Reading a nanobody interface on a bacterial Hpt domain, swap by swap

The target is an Hpt domain protein from Marinomonas, and the binder is a nanobody, a single antibody domain of 125 residues. Hpt domains pass phosphate groups along bacterial signalling relays.

Target sequence: MTSTAKQFDYHDFKWRLGENTELMKVVVSEFLNEAYSFLEAIEDEVTAKNWNQVAPLAHKVKGASSEVSSLYLPSLAKKLELAARDELVDEVLLYKADLKKHFDALAEEMRVEFDL
Starting nanobody: QVQLVESGGGSVQAGGSLRLSCAASGRTLSAYLSAWFRQAPGKERENVAVILFSSGSAYYAESVKGRFTISRDNAKNTVYLQMNSLKPEDTAVYYCAAVYREYDDDGEYVLSLYWGQGTQVTVSS

Co-folded model of the target and the binder:
Amino acid sequence: MTSTAKQFDYHDFKWRLGENTELMKVVVSEFLNEAYSFLEAIEDEVTAKNWNQVAPLAHKVKGASSEVSSLYLPSLAKKLELAARDELVDEVLLYKADLKKHFDALAEEMRVEFDL
Amino acid sequence: QVQLVESGGGSVQAGGSLRLSCAASGRTLSAYLSAWFRQAPGKERENVAVILFSSGSAYYAESVKGRFTISRDNAKNTVYLQMNSLKPEDTAVYYCAAVYREYDDDGEYVLSLYWGQGTQVTVSS
């Protein structure tokens, strides 16, 4: 069954880059690398129970995902940031998992859209 | 808020070199990327090169790989395009572009694109 679910607002992202799909592709490529790196670091810090290090990483994911008009990552990253700041472990685990799930879906969508 | 000024365009014989400069004024500390585009007569504007400020990684159109180099000088807020082994097909108006990170009125990250006015490059056979 084909899915038409959208993980980012393509038109908003395109508009912000002046309708330049070449620039969008470069920005997406950078975003995928950065966000993956931040998510790996979050996994490491959660494993080490370094909650004070999870919050700033989640903040970086929020910023990076907003730049590419992600529909779901900014709010999930904010929830993770707040949960980590308050050391709410069950919520950290929940939002980390949701964030990863939506990142994987976003990344797949972007790789198809921009032939990456 | 940001102004981009190109220079270094001109006429050159095939096989020659030119160096384009793009000086940025205004707020440049939140730069995301810089790029060069070109538009030849009767053609759509095309990306030639991009440089990411975070990593310094550069990307090039296939038609210019190995001949053109994009670079930056942070102290001068200037981005360069070194064009070697120029061909008549490189004749175009070259535009500097830059993308900046800005916060909108709601405190969310956004990207904003700025353009220079363009500089003519003419390569005669």

Both chains are numbered sequentially from their first residue, so the nanobody numbers are not standard antibody numbers. Every structure and every verdict on binding here is computed, resting on how a structure prediction model judges each variant's interface; nothing is measured.

The site is a helical face of the target. Leu17, Leu23, Val26 and Val27 give it a greasy centre. Around them lie charged residues: Arg16 and Lys62 are positive, while Glu22, Glu30, Glu34 and Glu67 are negative. Gly63 and Ser66 offer a small, open patch. In the starting nanobody, CDR1 places Tyr32 on Val27. CDR2 covers Val26 with Val50, Leu52 and Tyr59, and Ser54 hydrogen-bonds to Glu30. The long CDR3 supplies Val99, Val110, Leu111 and Leu113 for packing, and Arg101 and Glu108 for salt bridges. This nanobody is the first reference; a variant replaces it only if it is predicted to bind better.

Round 1 combines four swaps: p.Tyr32Ile, p.Tyr59Asp, p.Arg101Tyr and p.Tyr109Val. In the reference, Tyr32 packs against target Val27, Tyr59 against Val26, and Arg101 pairs with Glu67, while Tyr109 only grazes Gly63, Ser66 and Glu67. Set against the reference, this variant is predicted to be a much weaker binder of the target, and the reference stays. The model finds no placement it trusts, so there are no new contacts to read. One likely contributor is Asp59, which would set a negative charge against greasy Val26, though four swaps together cannot be separated.

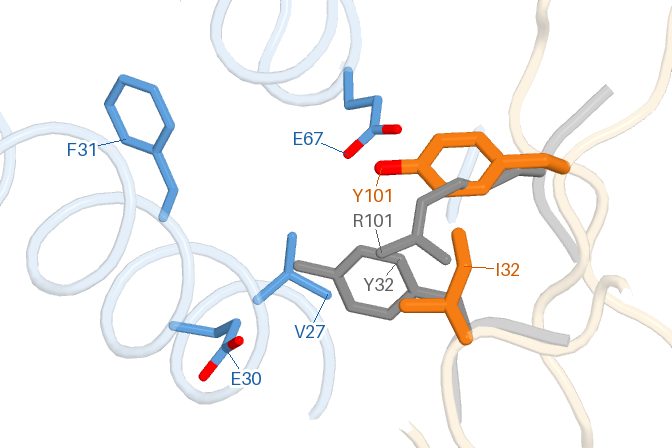
Binder swaps p.Arg101Tyr and p.Tyr32Ile near target Val27, Glu30, Phe31 and Glu67, with the old side chain in gray, the new one in orange and the target's residues in blue. Only one of the repeated predictions is pictured each time, with dashes for its possible hydrogen bonds; the text counts only contacts that most of the models share.

Round 2 pairs p.Leu52Trp in CDR2 with p.Leu113Arg in CDR3. The old Leu52 lies on target Val26 and Glu30, and the old Leu113 on Leu17. The predicted effect on binding is strongly unfavorable, so the reference is unchanged. Again the model commits to no pose. Arg113 would bring a positive charge to a spot where leucine meets leucine, which may be part of the trouble; the bulkier Trp52 cannot be ruled out.

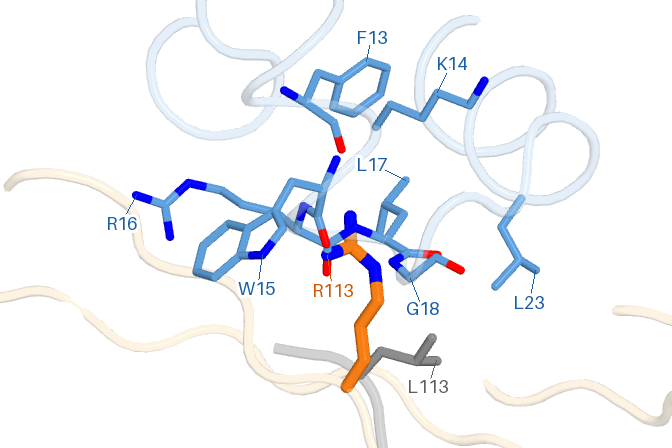
Binder swap p.Leu113Arg, laid onto the earlier pose, beside target Phe13, Lys14, Trp15, Arg16, Leu17, Gly18 and Leu23.

Round 3 makes p.Tyr59Gly, p.Arg101Lys, p.Tyr109Phe and p.Leu111Asn. Tyr59 covers target Val26, Arg101 holds Glu67, Tyr109 makes only light contact around Gly63, and Leu111 packs against Val27 and Glu67. The variant's predicted affinity for the target drops sharply, and the reference carries on. No reliable contacts emerge. Lys101 keeps the positive charge, so the loss more plausibly involves the greasy surface given up at 59 and 111, but that is an inference from a mixed set.

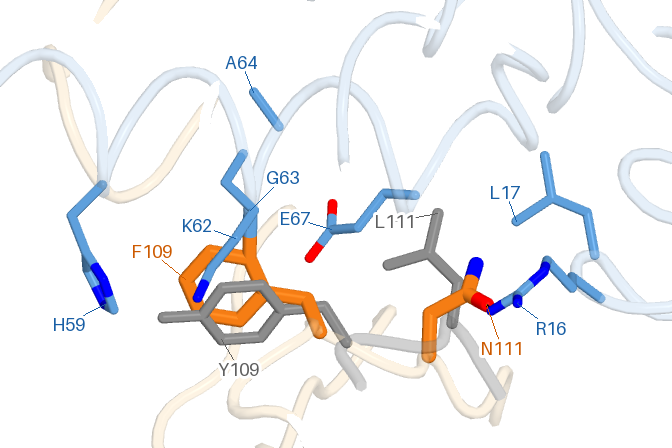
Binder swaps p.Leu111Asn and p.Tyr109Phe near target Arg16, Leu17, His59, Lys62, Gly63, Ala64 and Glu67.

Round 4 stays within CDR3, with p.Tyr109Phe and p.Val110Tyr. Tyr109 skims Gly63, Ser66 and Glu67 of the target; Val110 packs on Arg16. Set against the reference, the double variant is predicted to be a weaker binder, by a clear but not extreme margin, and is dropped. This time the pose is readable: Phe109 rests on Gly63, and Tyr110 still covers Arg16. The listed contacts do not explain the loss.

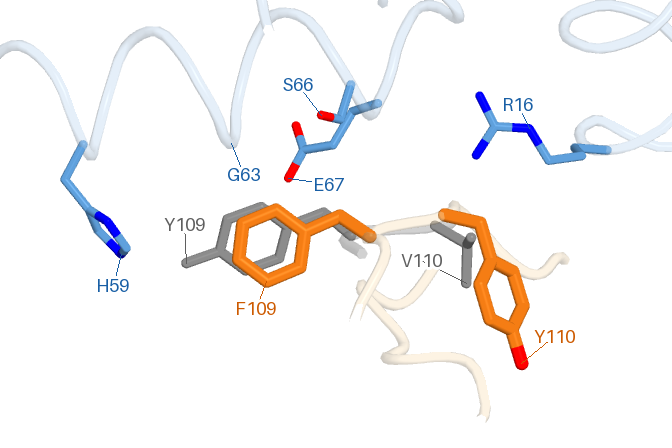
Binder swaps p.Tyr109Phe and p.Val110Tyr near target Arg16, His59, Gly63, Ser66 and Glu67.

Round 5 joins p.Tyr32Ile to p.Val110Gly. Tyr32 packs on target Val27 and Val110 on Arg16. The predicted effect on binding is strongly unfavorable, and the reference holds. No dependable pose is available. Both swaps shrink a side chain that was covering the target, so lost packing surface is a reasonable guess, without saying which position matters more.

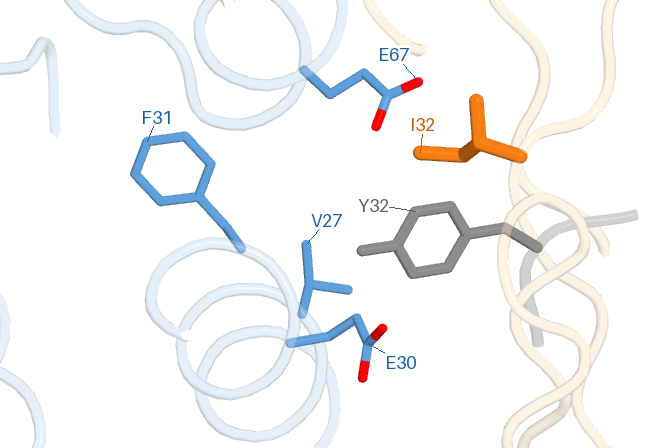
Binder swap p.Tyr32Ile near target Val27, Glu30, Phe31 and Glu67.

Round 6 tries p.Tyr32Val with p.Leu113Val. The residues replaced are the tyrosine on target Val27 and the leucine on Leu17. The variant's predicted affinity for the target falls a long way, leaving the reference in place, and the model offers no trustworthy contacts. Both new residues are greasy but smaller, which suggests that greasiness alone is not enough and that size counts too.

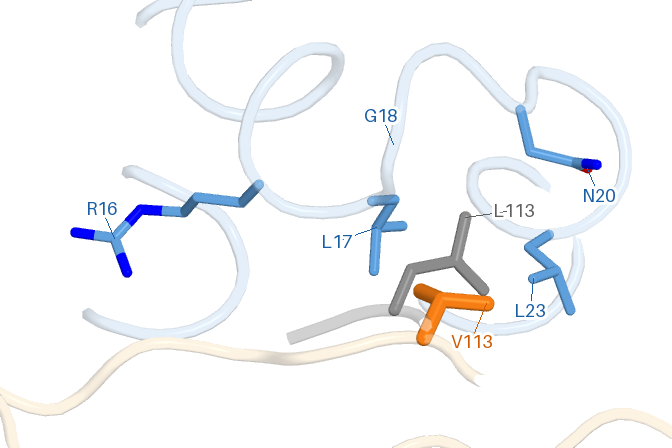
Binder swap p.Leu113Val near target Arg16, Leu17, Gly18, Asn20 and Leu23.

Round 7 changes two charged CDR3 residues, p.Arg101Thr and p.Glu108Asn. Arg101 packs on target Glu67 and forms a salt bridge with it; Glu108 forms one with Lys62. Set against the reference, this variant is predicted to be a stronger binder of the target, and it becomes the new reference. Thr101 still packs on Glu67 and now hydrogen-bonds to it, Asn108 has no steady contact, and Tyr32 reaches Glu67 as well as Val27. Perhaps the smaller threonine leaves room for Tyr32 there. The two swaps arrive together, so neither can claim the gain.

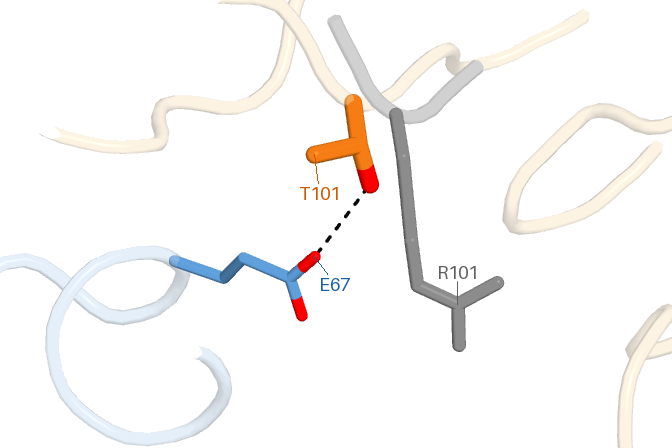
Binder swap p.Arg101Thr beside target Glu67.

Round 8 builds on that with p.Tyr32Ile, p.Ser54Arg, p.Tyr59Ile and p.Thr101Asn. Tyr32 touches target Val27 and Glu67, Ser54 hydrogen-bonds to Glu30, Tyr59 packs on Val26, and Thr101 holds Glu67. The predicted effect on binding is strongly unfavorable, so the round 7 design remains the reference. No confident contacts can be read. Two aromatic rings vanish at once, a plausible cause; Arg54 cannot be judged in this company.

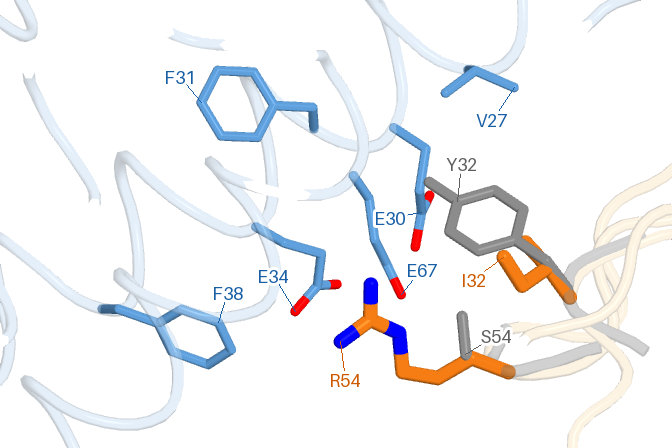
Binder swaps p.Tyr32Ile and p.Ser54Arg, laid onto the earlier pose, near target Val27, Glu30, Phe31, Glu34, Phe38 and Glu67.

Round 9 introduces two acids, p.Val110Glu and p.Leu113Asp. Val110 sits on target Arg16, and Leu113 on Leu17. The variant's predicted affinity for the target decreases greatly, and the reference stands. The model settles on no pose. Glu110 might be expected to suit positive Arg16, but Asp113 would place a charge against Leu17, and that mismatch may dominate.

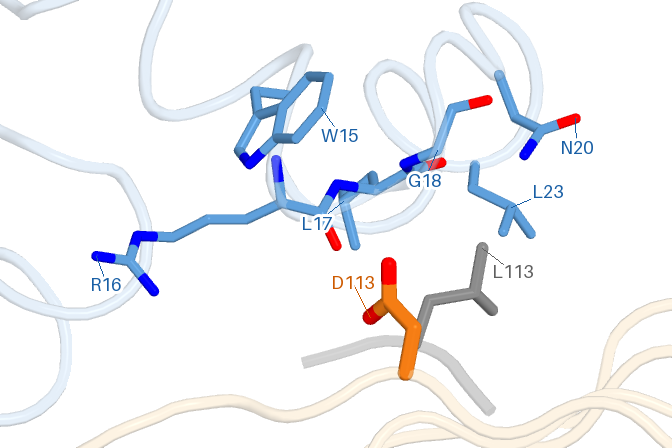
Binder swap p.Leu113Asp, laid onto the earlier pose, near target Trp15, Arg16, Leu17, Gly18, Asn20 and Leu23.

Round 10 makes p.Tyr109Pro and p.Ser112Asn. Tyr109 now packs on target Gly63, and Ser112 scarcely meets Arg16. Set against the reference, the variant is predicted to be a stronger binder, and it takes over as the reference. Pro109 packs on Gly63, Ser66 and Glu67, and its backbone hydrogen-bonds to Ser66. Asn112 hydrogen-bonds to Arg16, and the backbones of Leu113 and Arg16 also pair. Leu111 lets go of Leu17. The added polar contacts probably outweigh that loss, though the two swaps share the credit.

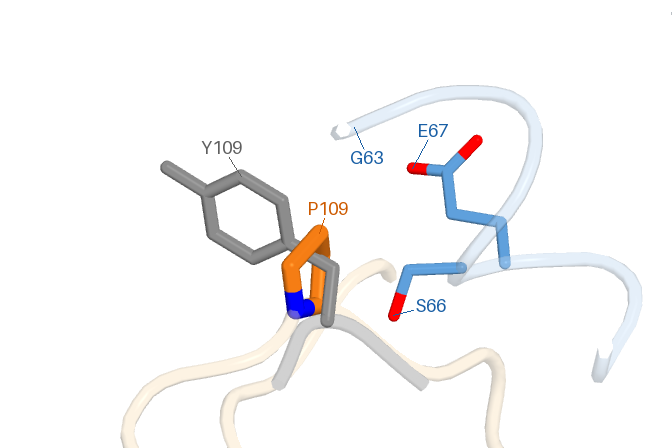
Binder swap p.Tyr109Pro near target Gly63, Ser66 and Glu67.

Round 11 combines p.Leu52Phe with p.Asp105Gly. Leu52 packs on target Val26 and Glu30; Asp105, in CDR3, has no steady contact. The predicted effect on binding is strongly unfavorable, and the round 10 design stays as the reference. Yet Phe52 covers Val26, Val27 and Glu30. Asn47 gains a backbone hydrogen bond to Glu22, Val50 packs on Val26, and Ser55 replaces Ser54 as the partner of Glu30. Phe37 loses Leu23, and Leu111 loses Val27. These mixed changes do not account for so large a drop.

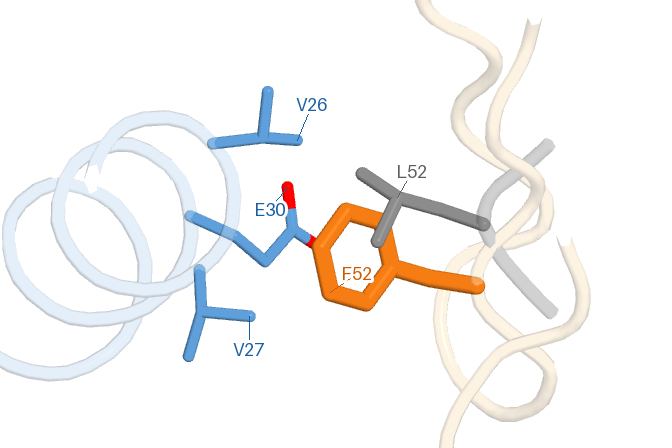
Binder swap p.Leu52Phe near target Val26, Val27 and Glu30.

Round 12 tries p.Leu52Met and p.Val99Phe. Leu52 lies on target Val26 and Glu30, Val99 on Leu17. The variant's predicted affinity for the target declines severely, so the reference is kept. There is no reliable pose to inspect. Both new side chains are greasy, so polarity is not the problem; the much larger Phe99 may simply fit poorly, but Met52 is not cleared.

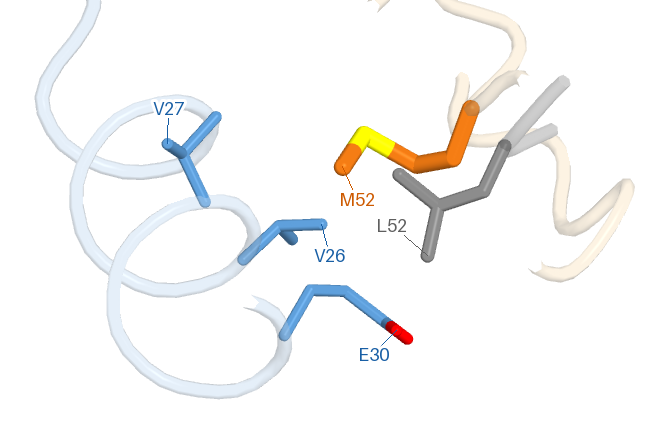
Binder swap p.Leu52Met near target Val26, Val27 and Glu30.

Round 13 gathers p.Leu29Ser, p.Leu52Phe, p.Ser54Arg and p.Tyr100Leu. Leu29 and Tyr100 have no steady target contact, Leu52 packs on target Val26 and Glu30, and Ser54 hydrogen-bonds to Glu30. Set against the reference, this variant is predicted to be a stronger binder, and it becomes the reference. Phe52 spreads over Val26, Val27 and Glu30, and Arg54 forms salt bridges with Glu34 and Glu67. Asn47, Val50 and Ser55 make the same gains as in round 11, while Leu111 again leaves Val27. Opposite charges at Arg54 are a likely help, but nothing isolates it. The result also shows that Phe52 can belong to a favored design, which casts some suspicion on Gly105 in round 11.

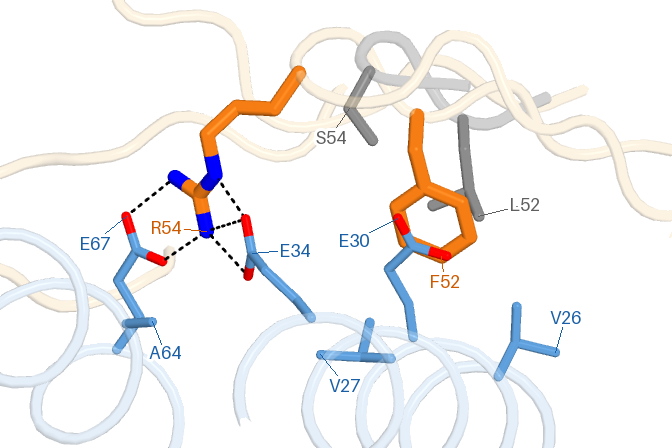
Binder swaps p.Leu52Phe and p.Ser54Arg near target Val26, Val27, Glu30, Glu34, Ala64 and Glu67.

Round 14 turns to CDR1 with p.Tyr32Phe and p.Leu33Phe. Tyr32 packs on target Val27 and Glu67, and Leu33 on Leu23. The predicted effect on binding is strongly unfavorable, and the round 13 design remains the reference. Phe32 keeps both of its contacts, and Phe33 adds Val27 to Leu23. Elsewhere, Thr101 no longer packs on Glu67, and Pro109 loses its backbone hydrogen bonds to Ser66 and Glu67. The bulkier Phe33 may disturb the neighbouring loops, but losing the hydroxyl of Tyr32 could matter as well.

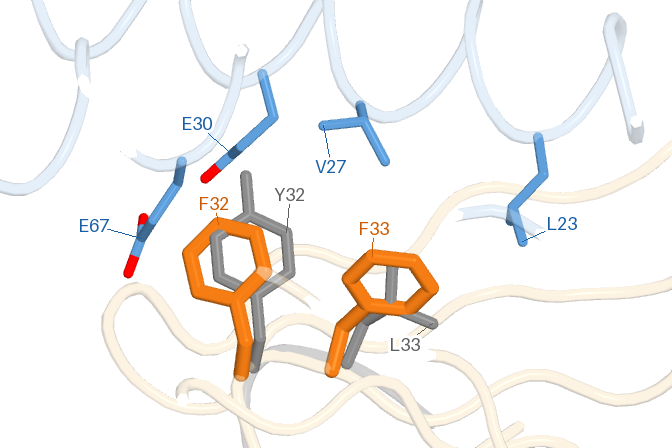
Binder swaps p.Tyr32Phe and p.Leu33Phe near target Leu23, Val27, Glu30 and Glu67.

Round 15 makes p.Phe52His and p.Val110Asp. Phe52 covers target Val26, Val27 and Glu30; Val110 packs on Arg16. The variant's predicted affinity for the target decreases, plainly though not drastically, and the reference is retained. His52 keeps only Glu30. Asp110 forms a salt bridge with Arg16 but also sits near Asp12, a like charge. Val50 reaches Leu23, and Ser57 and Tyr59 hydrogen-bond to Glu30, while Leu33 loses Leu23, Asn47 its bond to Glu22, and Thr101 its packing on Glu67. The more polar His52 probably suits the two valines less well than phenylalanine.

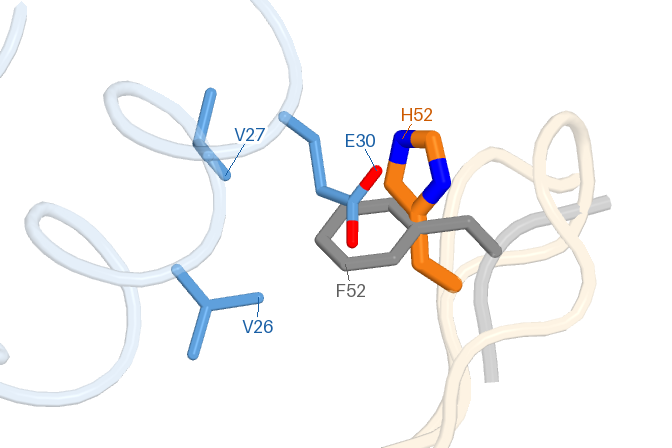
Binder swap p.Phe52His near target Val26, Val27 and Glu30.

The overall best is therefore the round 13 design, predicted to bind far better than the starting nanobody, with a confidently modelled interface. Whether it binds in reality is unknown.

Final nanobody: QVQLVESGGGSVQAGGSLRLSCAASGRTSSAYLSAWFRQAPGKERENVAVIFFRSGSAYYAESVKGRFTISRDNAKNTVYLQMNSLKPEDTAVYYCAAVLTEYDDDGNPVLNLYWGQGTQVTVSS

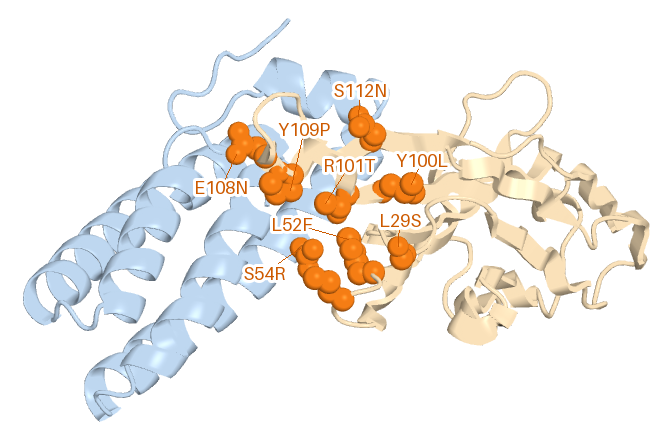
The whole final complex, with the target in pale blue, the binder in pale orange and the side chains that differ from the start as orange spheres.

What does this target want from a binder? The predictions favor a greasy core ringed by well-placed polar groups. Keep Tyr32 over Val27 and Glu67, and Tyr59 over Val26: every variant that replaces either one is predicted to be worse, though always alongside other swaps. Keep Leu113 on Leu17 and Leu23, since arginine, aspartate and the smaller valine all appear in failing variants. Keep Val110 on Arg16; tyrosine, glycine and both acids fare worse in combination, so an opposite charge alone does not rescue that position. At 52, a broad greasy side chain such as phenylalanine covers Val26 and Val27, but its record is mixed and depends on its companions.

Around the rim, the favored design uses Arg54 to meet Glu34 and Glu67, Thr101 to hold Glu67, Pro109 on the patch at Gly63 and Ser66, and Asn112 to reach Arg16. Each came in with other swaps, so treat these as promising rather than proven. Avoid placing charge against the leucines and valines, trimming the side chains that cover them, or assuming that a new contact means better binding. Rounds 11 and 14 both gain contacts and are still predicted to be far weaker.